# A nanobody against a Montyvirus helix-turn-helix domain

The target was a helix-turn-helix DNA binding domain protein from Montyvirus, possibly just one domain of the full protein. All structures and binding outcomes here were estimated by computation, and none has been measured.

Target sequence: MSEQTTQEEIYQELARLRTAATEVRKLYSKVIDLRDASERLRVYPEINDNDWLRITTGAAYAHLDNGRKLLRDLYEELDNKVKELRP

Starting nanobody: QVQLQQSGGGLVQAGGSLRLSCAASGRTFSEYNVGWFRQAPGKEREFVGGISASGGSTTYADSVRGRFTISRDDAKATVYLQMNSLKPEDTAVYYCATSEFKSLTTAIDLFDIWGQGTQVTVSS

In silico complex, binder last:
């Protein structure tokens, strides 16, 4: 296998990793927007004054914030893989 | 929960200087990268410069390199943007933001906590 072919394989793997990292970055940003939007539901007394609805709204926030943490970890792993392929 | 409080903006003549402040409540900046962004009327928010966690390295957009300096005071949980040799093109709302990622980034979508914004207006 030629050196040019091996370099092309490395380039293509980097491109795939960077594409995946870009999609994770987009999801991370969207999840933050949804988490923050769910927190704004607290301004509605129809939700905040009902115990069940208030607790359920808080749970939605928490699940979204957990999604943020997982997407953060996923991005960091992809970024590390990019660094491993680049000198 | 972390909140970022900004101060220090205003109106200044071209060639002048301003210092913007970004103070955290609820946690220290020592654990976070801090970025400065700006948004001029009718334009998208753009990266201005950033400073890594623990007083690490800085990076700047080409348009401000050599004129703007970012520093941090972790004891006060505050990051500063010193803006010198201001031009009318620097007129914008300036935002600070934090990022929890290990490497300092310029990508706006990797910043998760944002300050309220500070208007800077540079008259000619």
């Amino acid at each position: 296998m030629s050196e040019q072919t091996t370099q092309e394989e490395i380039y293509q793997e980097l491109a795939r990793l960077r594409t995946a990292a870009t999609e994770v970055r987009k999801l991370y940003s969207k999840v933050i927007d949804l988490r923050d939007a769910s927190e704004r539901l607290r301004v509605y007394p129809e939700i905040n004054d009902n115990d069940w609805l208030r607790i359920t709204t808080g749970a939605a926030y928490a699940h979204l914030d957990n999604g943020r943490k997982l997407l953060r970890d996923l991005y960091e792993e992809l970024d590390n893989k990019v660094k491993e392929l680049r000198p | 929960q972390v909140q970022l409080q900004q101060s220090g903006g205003g109106l200044v003549q071209a060639g002048g200087s301003l210092r913007l402040s970004c103070a955290a409540s609820g946690r220290t900046f020592s654990e976070y990268n801090v970025g400065w962004f700006r948004q001029a009327p009718g334009k998208e928010r753009e990266f201005v410069g950033g400073i890594s966690a623990s007083g690490g390295s800085t990076t700047y957009a080409d348009s401000v390199r050599g004129r703007f300096t970012i520093s941090r005071d972790d004891a006060k949980a505050t990051v500063y943007l010193q803006m010198n040799s201001l031009k009318p093109e620097d007129t914008a709302v300036y935002y600070c933001a934090t990022s929890e990622f290990k490497s300092l980034t310029t990508a706006i979508d990797l910043f998760d906590i944002w300050g309220q914004g500070t208007q800077v207006t540079v008259s000619s």

Residues are numbered sequentially along each chain, not by an antibody scheme. The starting design lay against the target's helices through its CDR3 loop. Binder E100 and F101 sat by target Y28 and R72, while binder K102 and S103 reached target E76 and K83. Binder A107, D109 and L110 gathered around target R25, and binder D112 rested on target Y28 and I32.

Every change was made on the binder, and each variant was compared with its parent sequence, the best design up to that point.

## CDR3 along the target helices

The first variant changed D to L at position 112, where the aspartate had packed against target Y28 and I32. The complex was predicted to be more loosely bound, and no dependable pose emerged. Leucine might seem suited to those neighbors, but target R35 and R68 also lay nearby, so the site probably preferred a polar side chain.

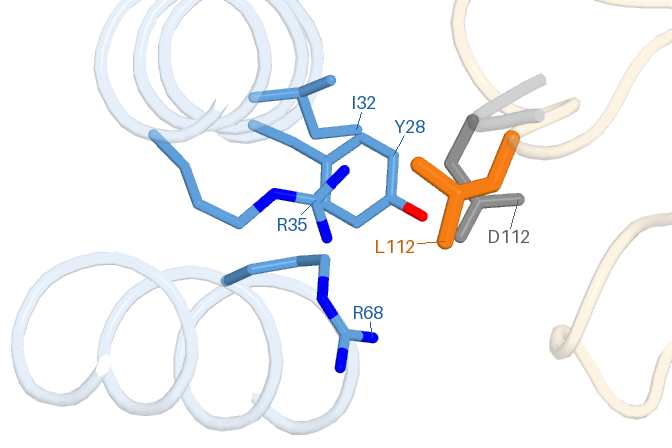
D to L at position 112 near target Y28, I32, R35 and R68, with the old side chain gray, the new one orange and the target blue. Only one of the repeated predictions is pictured each time, with dashes for its possible hydrogen bonds; the discussion ignores those that don't recur across predictions.

The next combined E to Y at position 100, F to M at 101 and D to Y at 109. E100 had formed salt bridges with target R68 and R72 and a hydrogen bond with Y28. F101 had packed on target Y28, R72, Y75 and E76, and D109 had paired with target R25 and touched S29. Predicted affinity decreased, and the binder's placement became uncertain. Removing acids that faced arginines was a plausible cause, though no single change could be blamed.

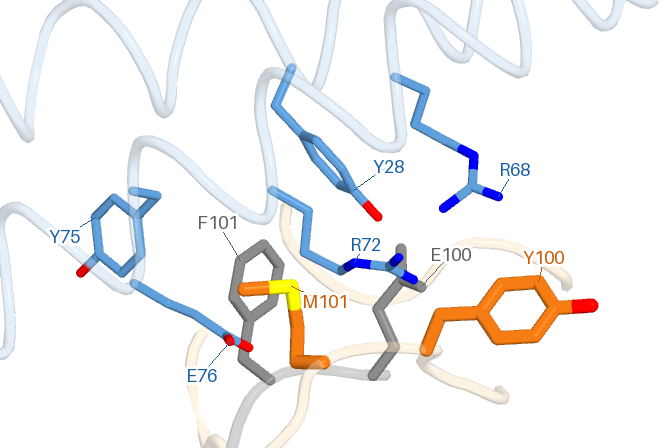
F to M at 101 and E to Y at 100, with target Y28, R68, R72, Y75 and E76.

Another variant carried F to V at position 101, L to F at 110 and D to V at 112. F101 and D112 had flanked target Y28, while L110 had lain against target R25 and Y75. This was a weaker binder in the prediction, without a settled pose. All the replacements were hydrophobic, which suggested that side-chain shape or the lost charge mattered here.

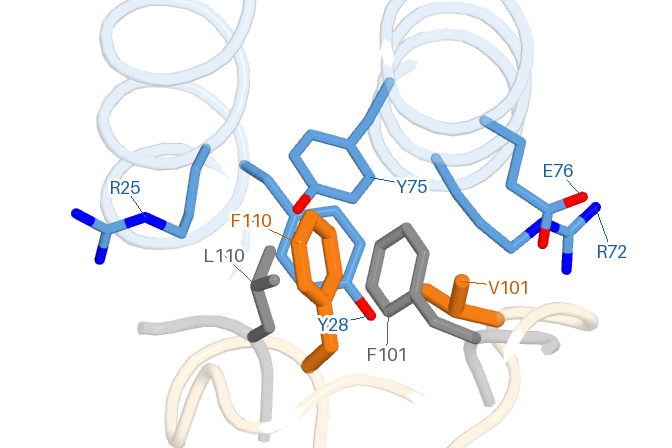
L to F at 110 and F to V at 101, with target R25, Y28, R72, Y75 and E76.

D to Q at position 109, D to S at 112 and I to L at 113 came together. D109 had paired with target R25, D112 had packed on target Y28 and I32, and I113 had grazed target R35. Computed binding stayed about level, so the parent was kept. Q109 hydrogen-bonded to R25 and still packed on R25 and S29, S112 touched Y28, and L113 made no lasting contact. Neutral polar groups could apparently stand in for these acids, at least in this combination.

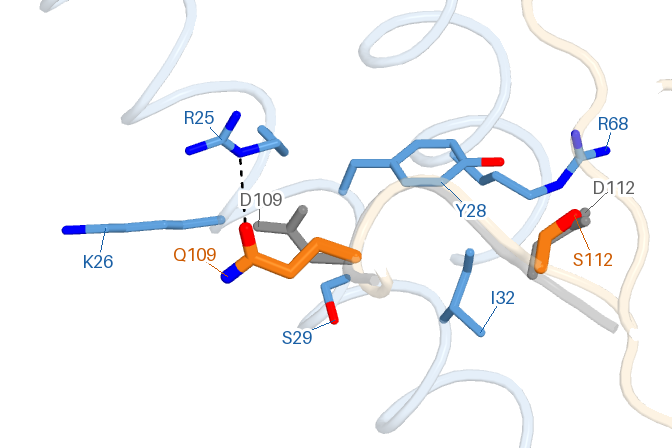
D to Q at 109 and D to S at 112, with target R25, K26, Y28, S29, I32 and R68.

F to Q at position 101 was paired with S to W at 103. The phenylalanine had rested among target Y28, R72, Y75 and E76, and the serine had hydrogen-bonded to target K83. The modelled interaction was undermined, leaving no reliable pose. Glutamine may have been too polar for the patch at 101, or tryptophan too bulky at 103.

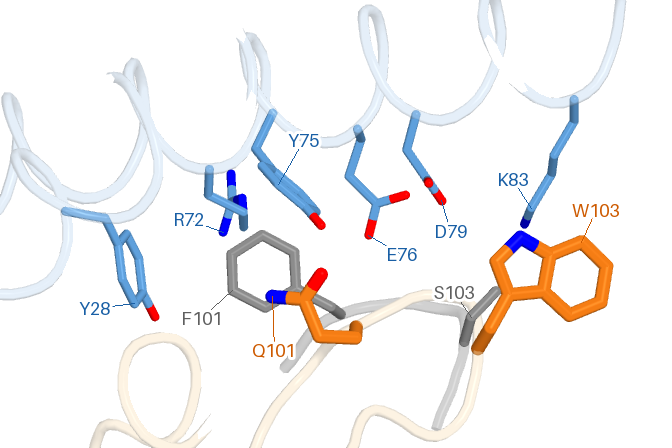
F to Q at 101 and S to W at 103, laid onto the parent's pose, with target Y28, R72, Y75, E76, D79 and K83.

## CDR1 and the loop around target R25

The next variant changed Y to L at position 32 and A to E at 107. Binder Y32, in CDR1, had no steady contact with the target, and A107 had packed on target R25. The complex was predicted to be more tightly bound, and this became the parent sequence.

L32 stayed clear of the target, and E107 packed on R25 without forming a salt bridge. Binder D112 left target Y28, packed on R68 and gained a salt bridge with R35, though it also came near the like charge of target D65. Binder E100 lost its hydrogen bond to Y28 and its packing on R72. A small shift of the loop may have helped, but neither change could be credited alone.

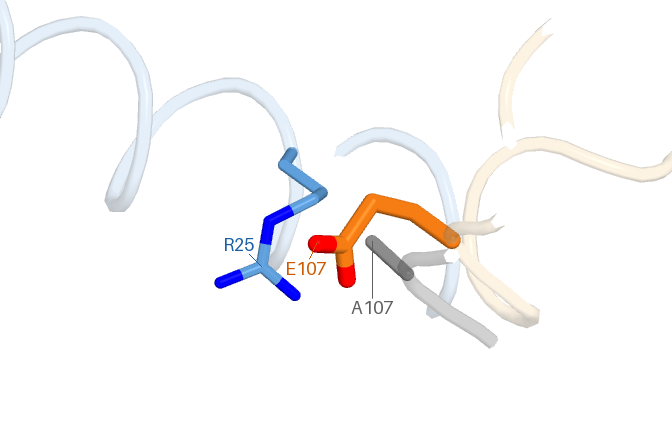
A to E at 107, with target R25.

E to N at position 100, S to R at 103 and D to S at 109 followed. These removed the acids paired with target R68, R72 and R25, and the serine bonded to target K83. Predicted affinity decreased relative to the parent. N100 and S109 kept hydrogen bonds to their arginines. R103 gained a salt bridge with target D79 and a hydrogen bond to N80, but sat against the positive K83, while binder D112 added a backbone hydrogen bond to target R35. The new bonds apparently did not repay the lost charge pairs and possible repulsion.

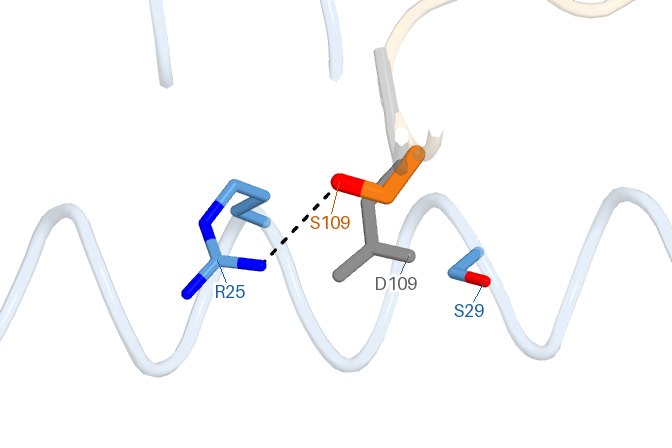
D to S at 109, with target R25 and S29.

D to G at position 109 removed only the side chain that had paired with target R25 and packed on S29. The variant was computed to be a weaker binder and could not be placed reliably. Glycine offered the arginine no side-chain partner and may also have loosened the loop.

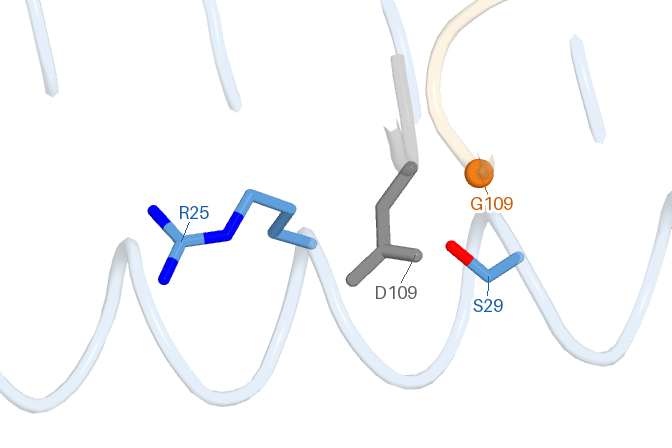
D to G at 109, with target R25 and S29.

## CDR2

S to G at position 54 altered a residue with no persistent target contact. Predicted binding stayed about level, and the parent was retained. The glycine made no steady contact either, as expected away from the interface.

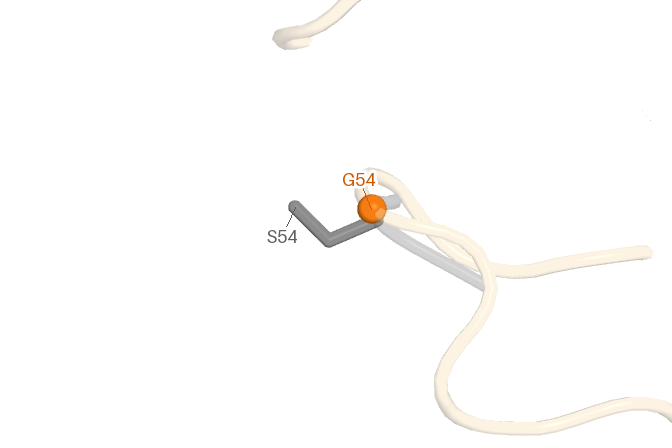
S to G at 54, with no target residue close enough to be drawn.

## CDR3 positions 110, 111 and 100

L to D at position 110 replaced the leucine that had packed on target R25 and Y75. The modelled interaction was severely undermined, and no clear pose remained. Although an arginine was adjacent, this position probably needed nonpolar packing against its long stem and the tyrosine ring. A carboxylate there would be costly to strip of water.

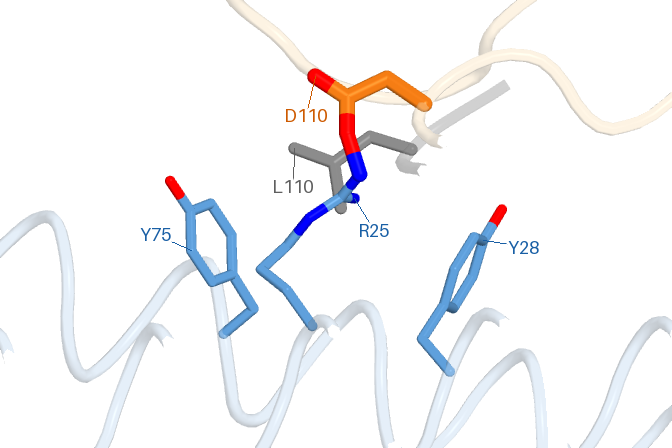
L to D at 110, with target R25, Y28 and Y75.

E to Y at position 100 was then combined with F to Y at 111. E100 had bridged target R68 and R72, whereas F111 had only brushed target I32. The complex was predicted to be far more loosely bound, with its arrangement unresolved. Losing the acid was the likelier cause, although the added hydroxyl at 111 could have contributed.

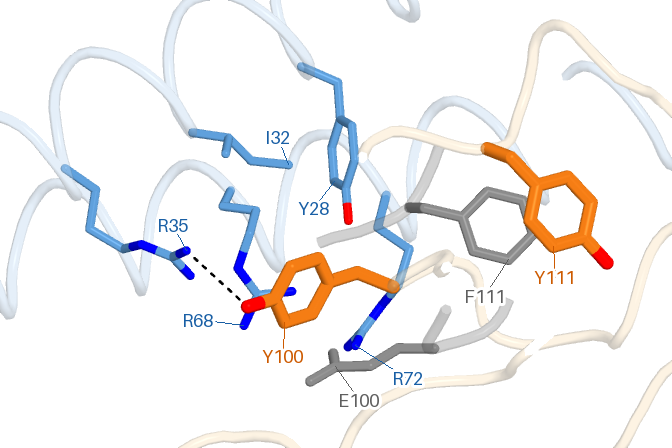
E to Y at 100 and F to Y at 111, with target Y28, I32, R35, R68 and R72.

E to D at position 100 shortened the acid facing target R68 and R72 by one carbon. Computed affinity increased, and the change was carried forward. D100 kept the salt bridges and also packed on R72. The shorter side chain probably held the same charge in a snugger, less mobile fit.

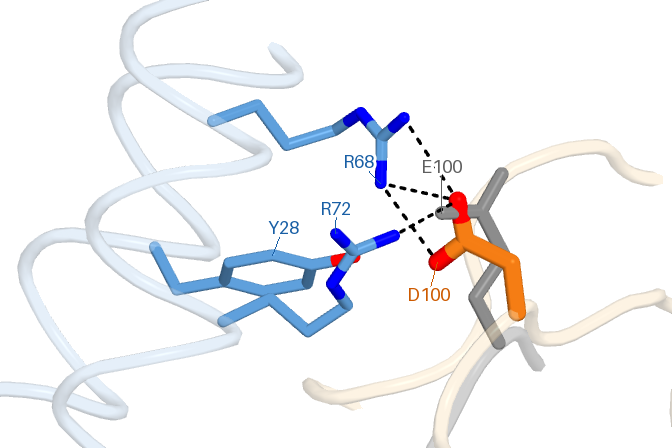
E to D at 100, with target Y28, R68 and R72.

## The edges of the interface

V to A at position 34, S to D at 103 and E back to A at 107 were made together. In this parent, binder V34 and S103 had no steady target contact, and E107 only skimmed target R25. The variant was a stronger binder in the prediction and became the new parent.

A34 made no lasting contact, D103 lightly touched target K83, and A107 grazed R25. Binder D112 gained packing on target I32 and R35 and a backbone hydrogen bond to R35. Meanwhile, packing was lost between binder K102 and target E76, binder D109 and target S29, and binder L110 and target Y75. The changed residues' own contacts did not explain the gain, which may have come from the loop reseating.

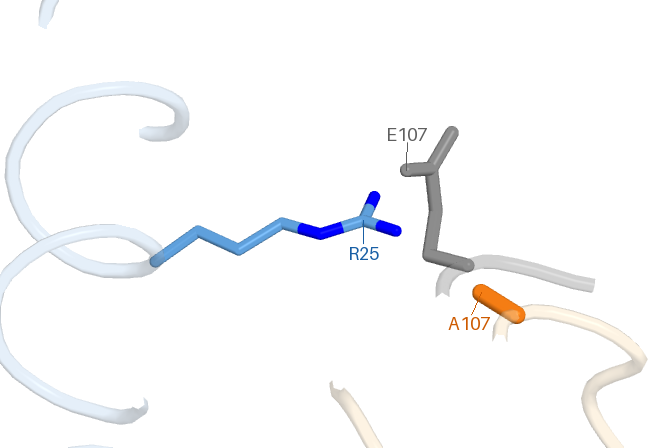
E to A at 107, with target R25.

## The target's arginines and aromatic patch

D to E at position 100 came with D to V at 109. The aspartates had paired with target R68 and R72, and with target R25, respectively. Predicted binding fell sharply, and no trustworthy pose was found. Earlier parents had accommodated E100, so suspicion fell more on valine, whose side chain cannot hydrogen-bond to R25. Both changes may have cost something.

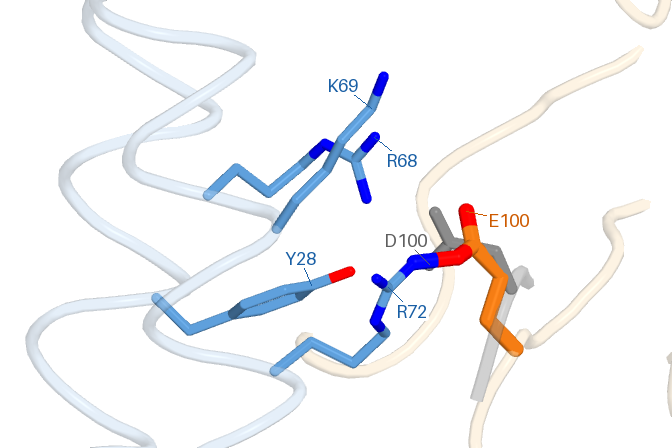
D to E at 100, with target Y28, R68, K69 and R72.

F to L at position 101 replaced the ring lying against target Y28, R72, Y75 and E76. The modelled interaction was roughly preserved, and the parent kept its phenylalanine. L101 lost Y28 but held the rest, while binder K102 and L110 regained packing on target E76 and Y75, respectively. An aromatic ring therefore seemed dispensable if the replacement fitted the patch.

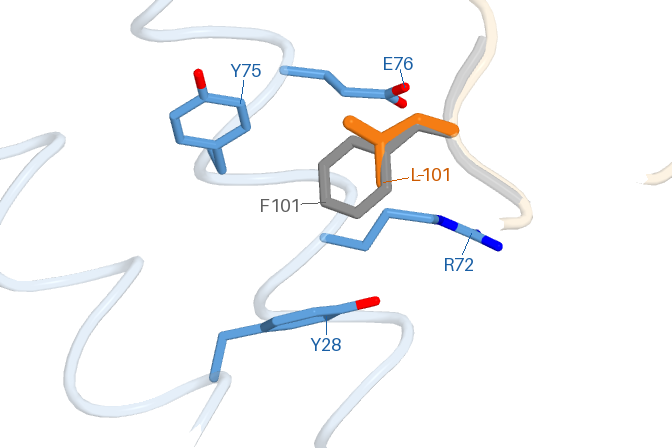
F to L at 101, with target Y28, R72, Y75 and E76.

The next variant combined D to E at position 100, K to A at 102 and L to D at 110. D100 had paired with target R68 and R72, K102 had bonded to target E76 through its backbone, and L110 now packed on target R25 and Y28. The complex was predicted to be much more loosely bound and had no well-defined pose. Aspartate at 110 had been very damaging alone and was probably enough to explain this, leaving the effect of A102 unknown.

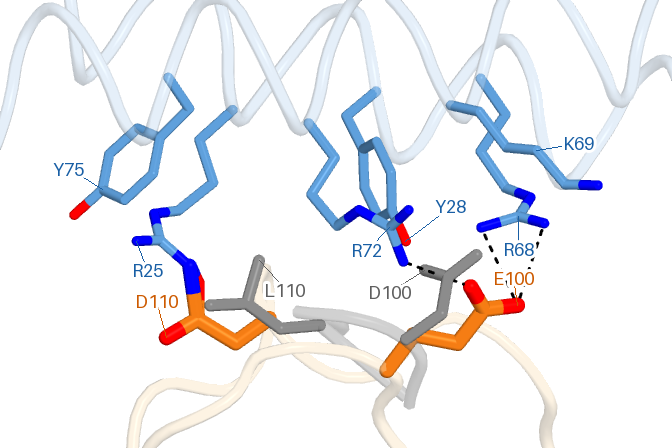
D to E at 100 and L to D at 110, with target R25, Y28, R68, K69, R72 and Y75.

D to S at position 109 was also tried alone, replacing the acid that had packed and paired with target R25. Predicted affinity decreased. S109 kept a hydrogen bond to R25 but lost the salt bridge and packing. Since the longer glutamine had been tolerated in combination, reach may have mattered alongside charge.

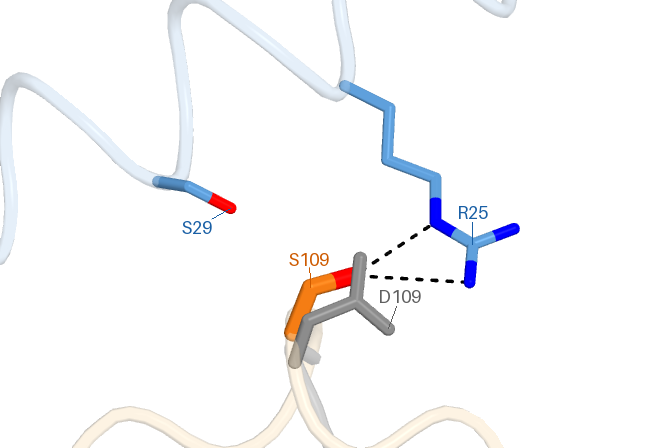
D to S at 109, with target R25 and S29.

F to I at position 101 was joined by D to R at 109. F101 had covered target Y28, R72, Y75 and E76, and D109 had paired with target R25. This was computed to be a far weaker binder. I101 packed only on R72, and R109 merely skimmed target K26, Y28, S29 and I32. Binder L110 and D112 lost packing on target R25 and R35, respectively, and binder D103 approached the like-charged target D79. Repulsion from R25 and a poor fit of the beta-branched isoleucine were both plausible causes.

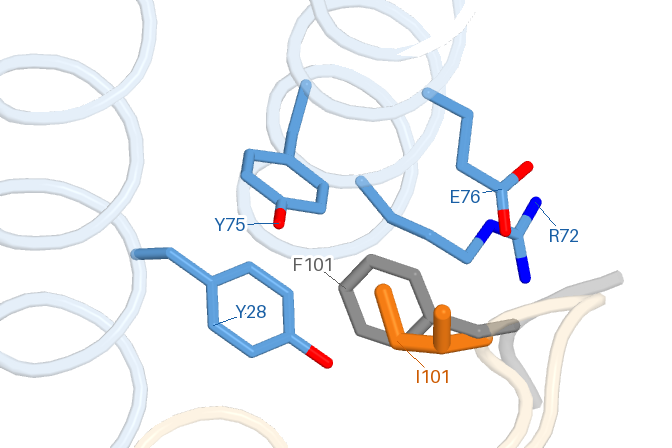
F to I at 101, with target Y28, R72, Y75 and E76.

## The resulting complex

The best design carried Y to L at position 32, V to A at 34, E to D at 100 and S to D at 103, with position 107 back at its original alanine.

Final nanobody: QVQLQQSGGGLVQAGGSLRLSCAASGRTFSELNAGWFRQAPGKEREFVGGISASGGSTTYADSVRGRFTISRDDAKATVYLQMNSLKPEDTAVYYCATSDFKDLTTAIDLFDIWGQGTQVTVSS

It was predicted to bind far better than the start, although the modelled interface was only moderately certain. CDR3 supplied nearly all the contact, with binder framework residue Q1 also packing on target Y61.

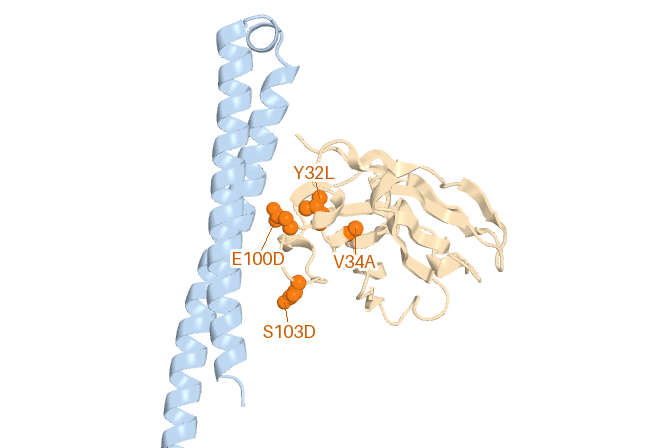
The whole final complex, with the target pale blue, the binder pale orange and side chains that differ from the start as orange spheres.

## What this target wants

The predictions favored acids facing the target's arginines. Binder position 100 did best with aspartate against R68 and R72. Position 109 favored aspartate against R25, with glutamine a possible substitute. Aspartate at 112 paired with R35 and R68 despite the nearby target D65, and serine was tolerated there in an earlier combination.

Between those charges, the predictions favored fitted hydrophobic side chains: phenylalanine or leucine at binder position 101 against target R72, Y75 and E76, and leucine at 110 against target R25 and Y28. Binder position 102 contributed through a backbone hydrogen bond to target E76.

The clearest changes to avoid, as computed, were aspartate at 110, leucine at 112, and glycine or serine at 109. Tyrosine at 100, beta-branched residues at 101, and hydrophobic or positive residues at 109 also appeared unfavorable, though they were tested only alongside other changes.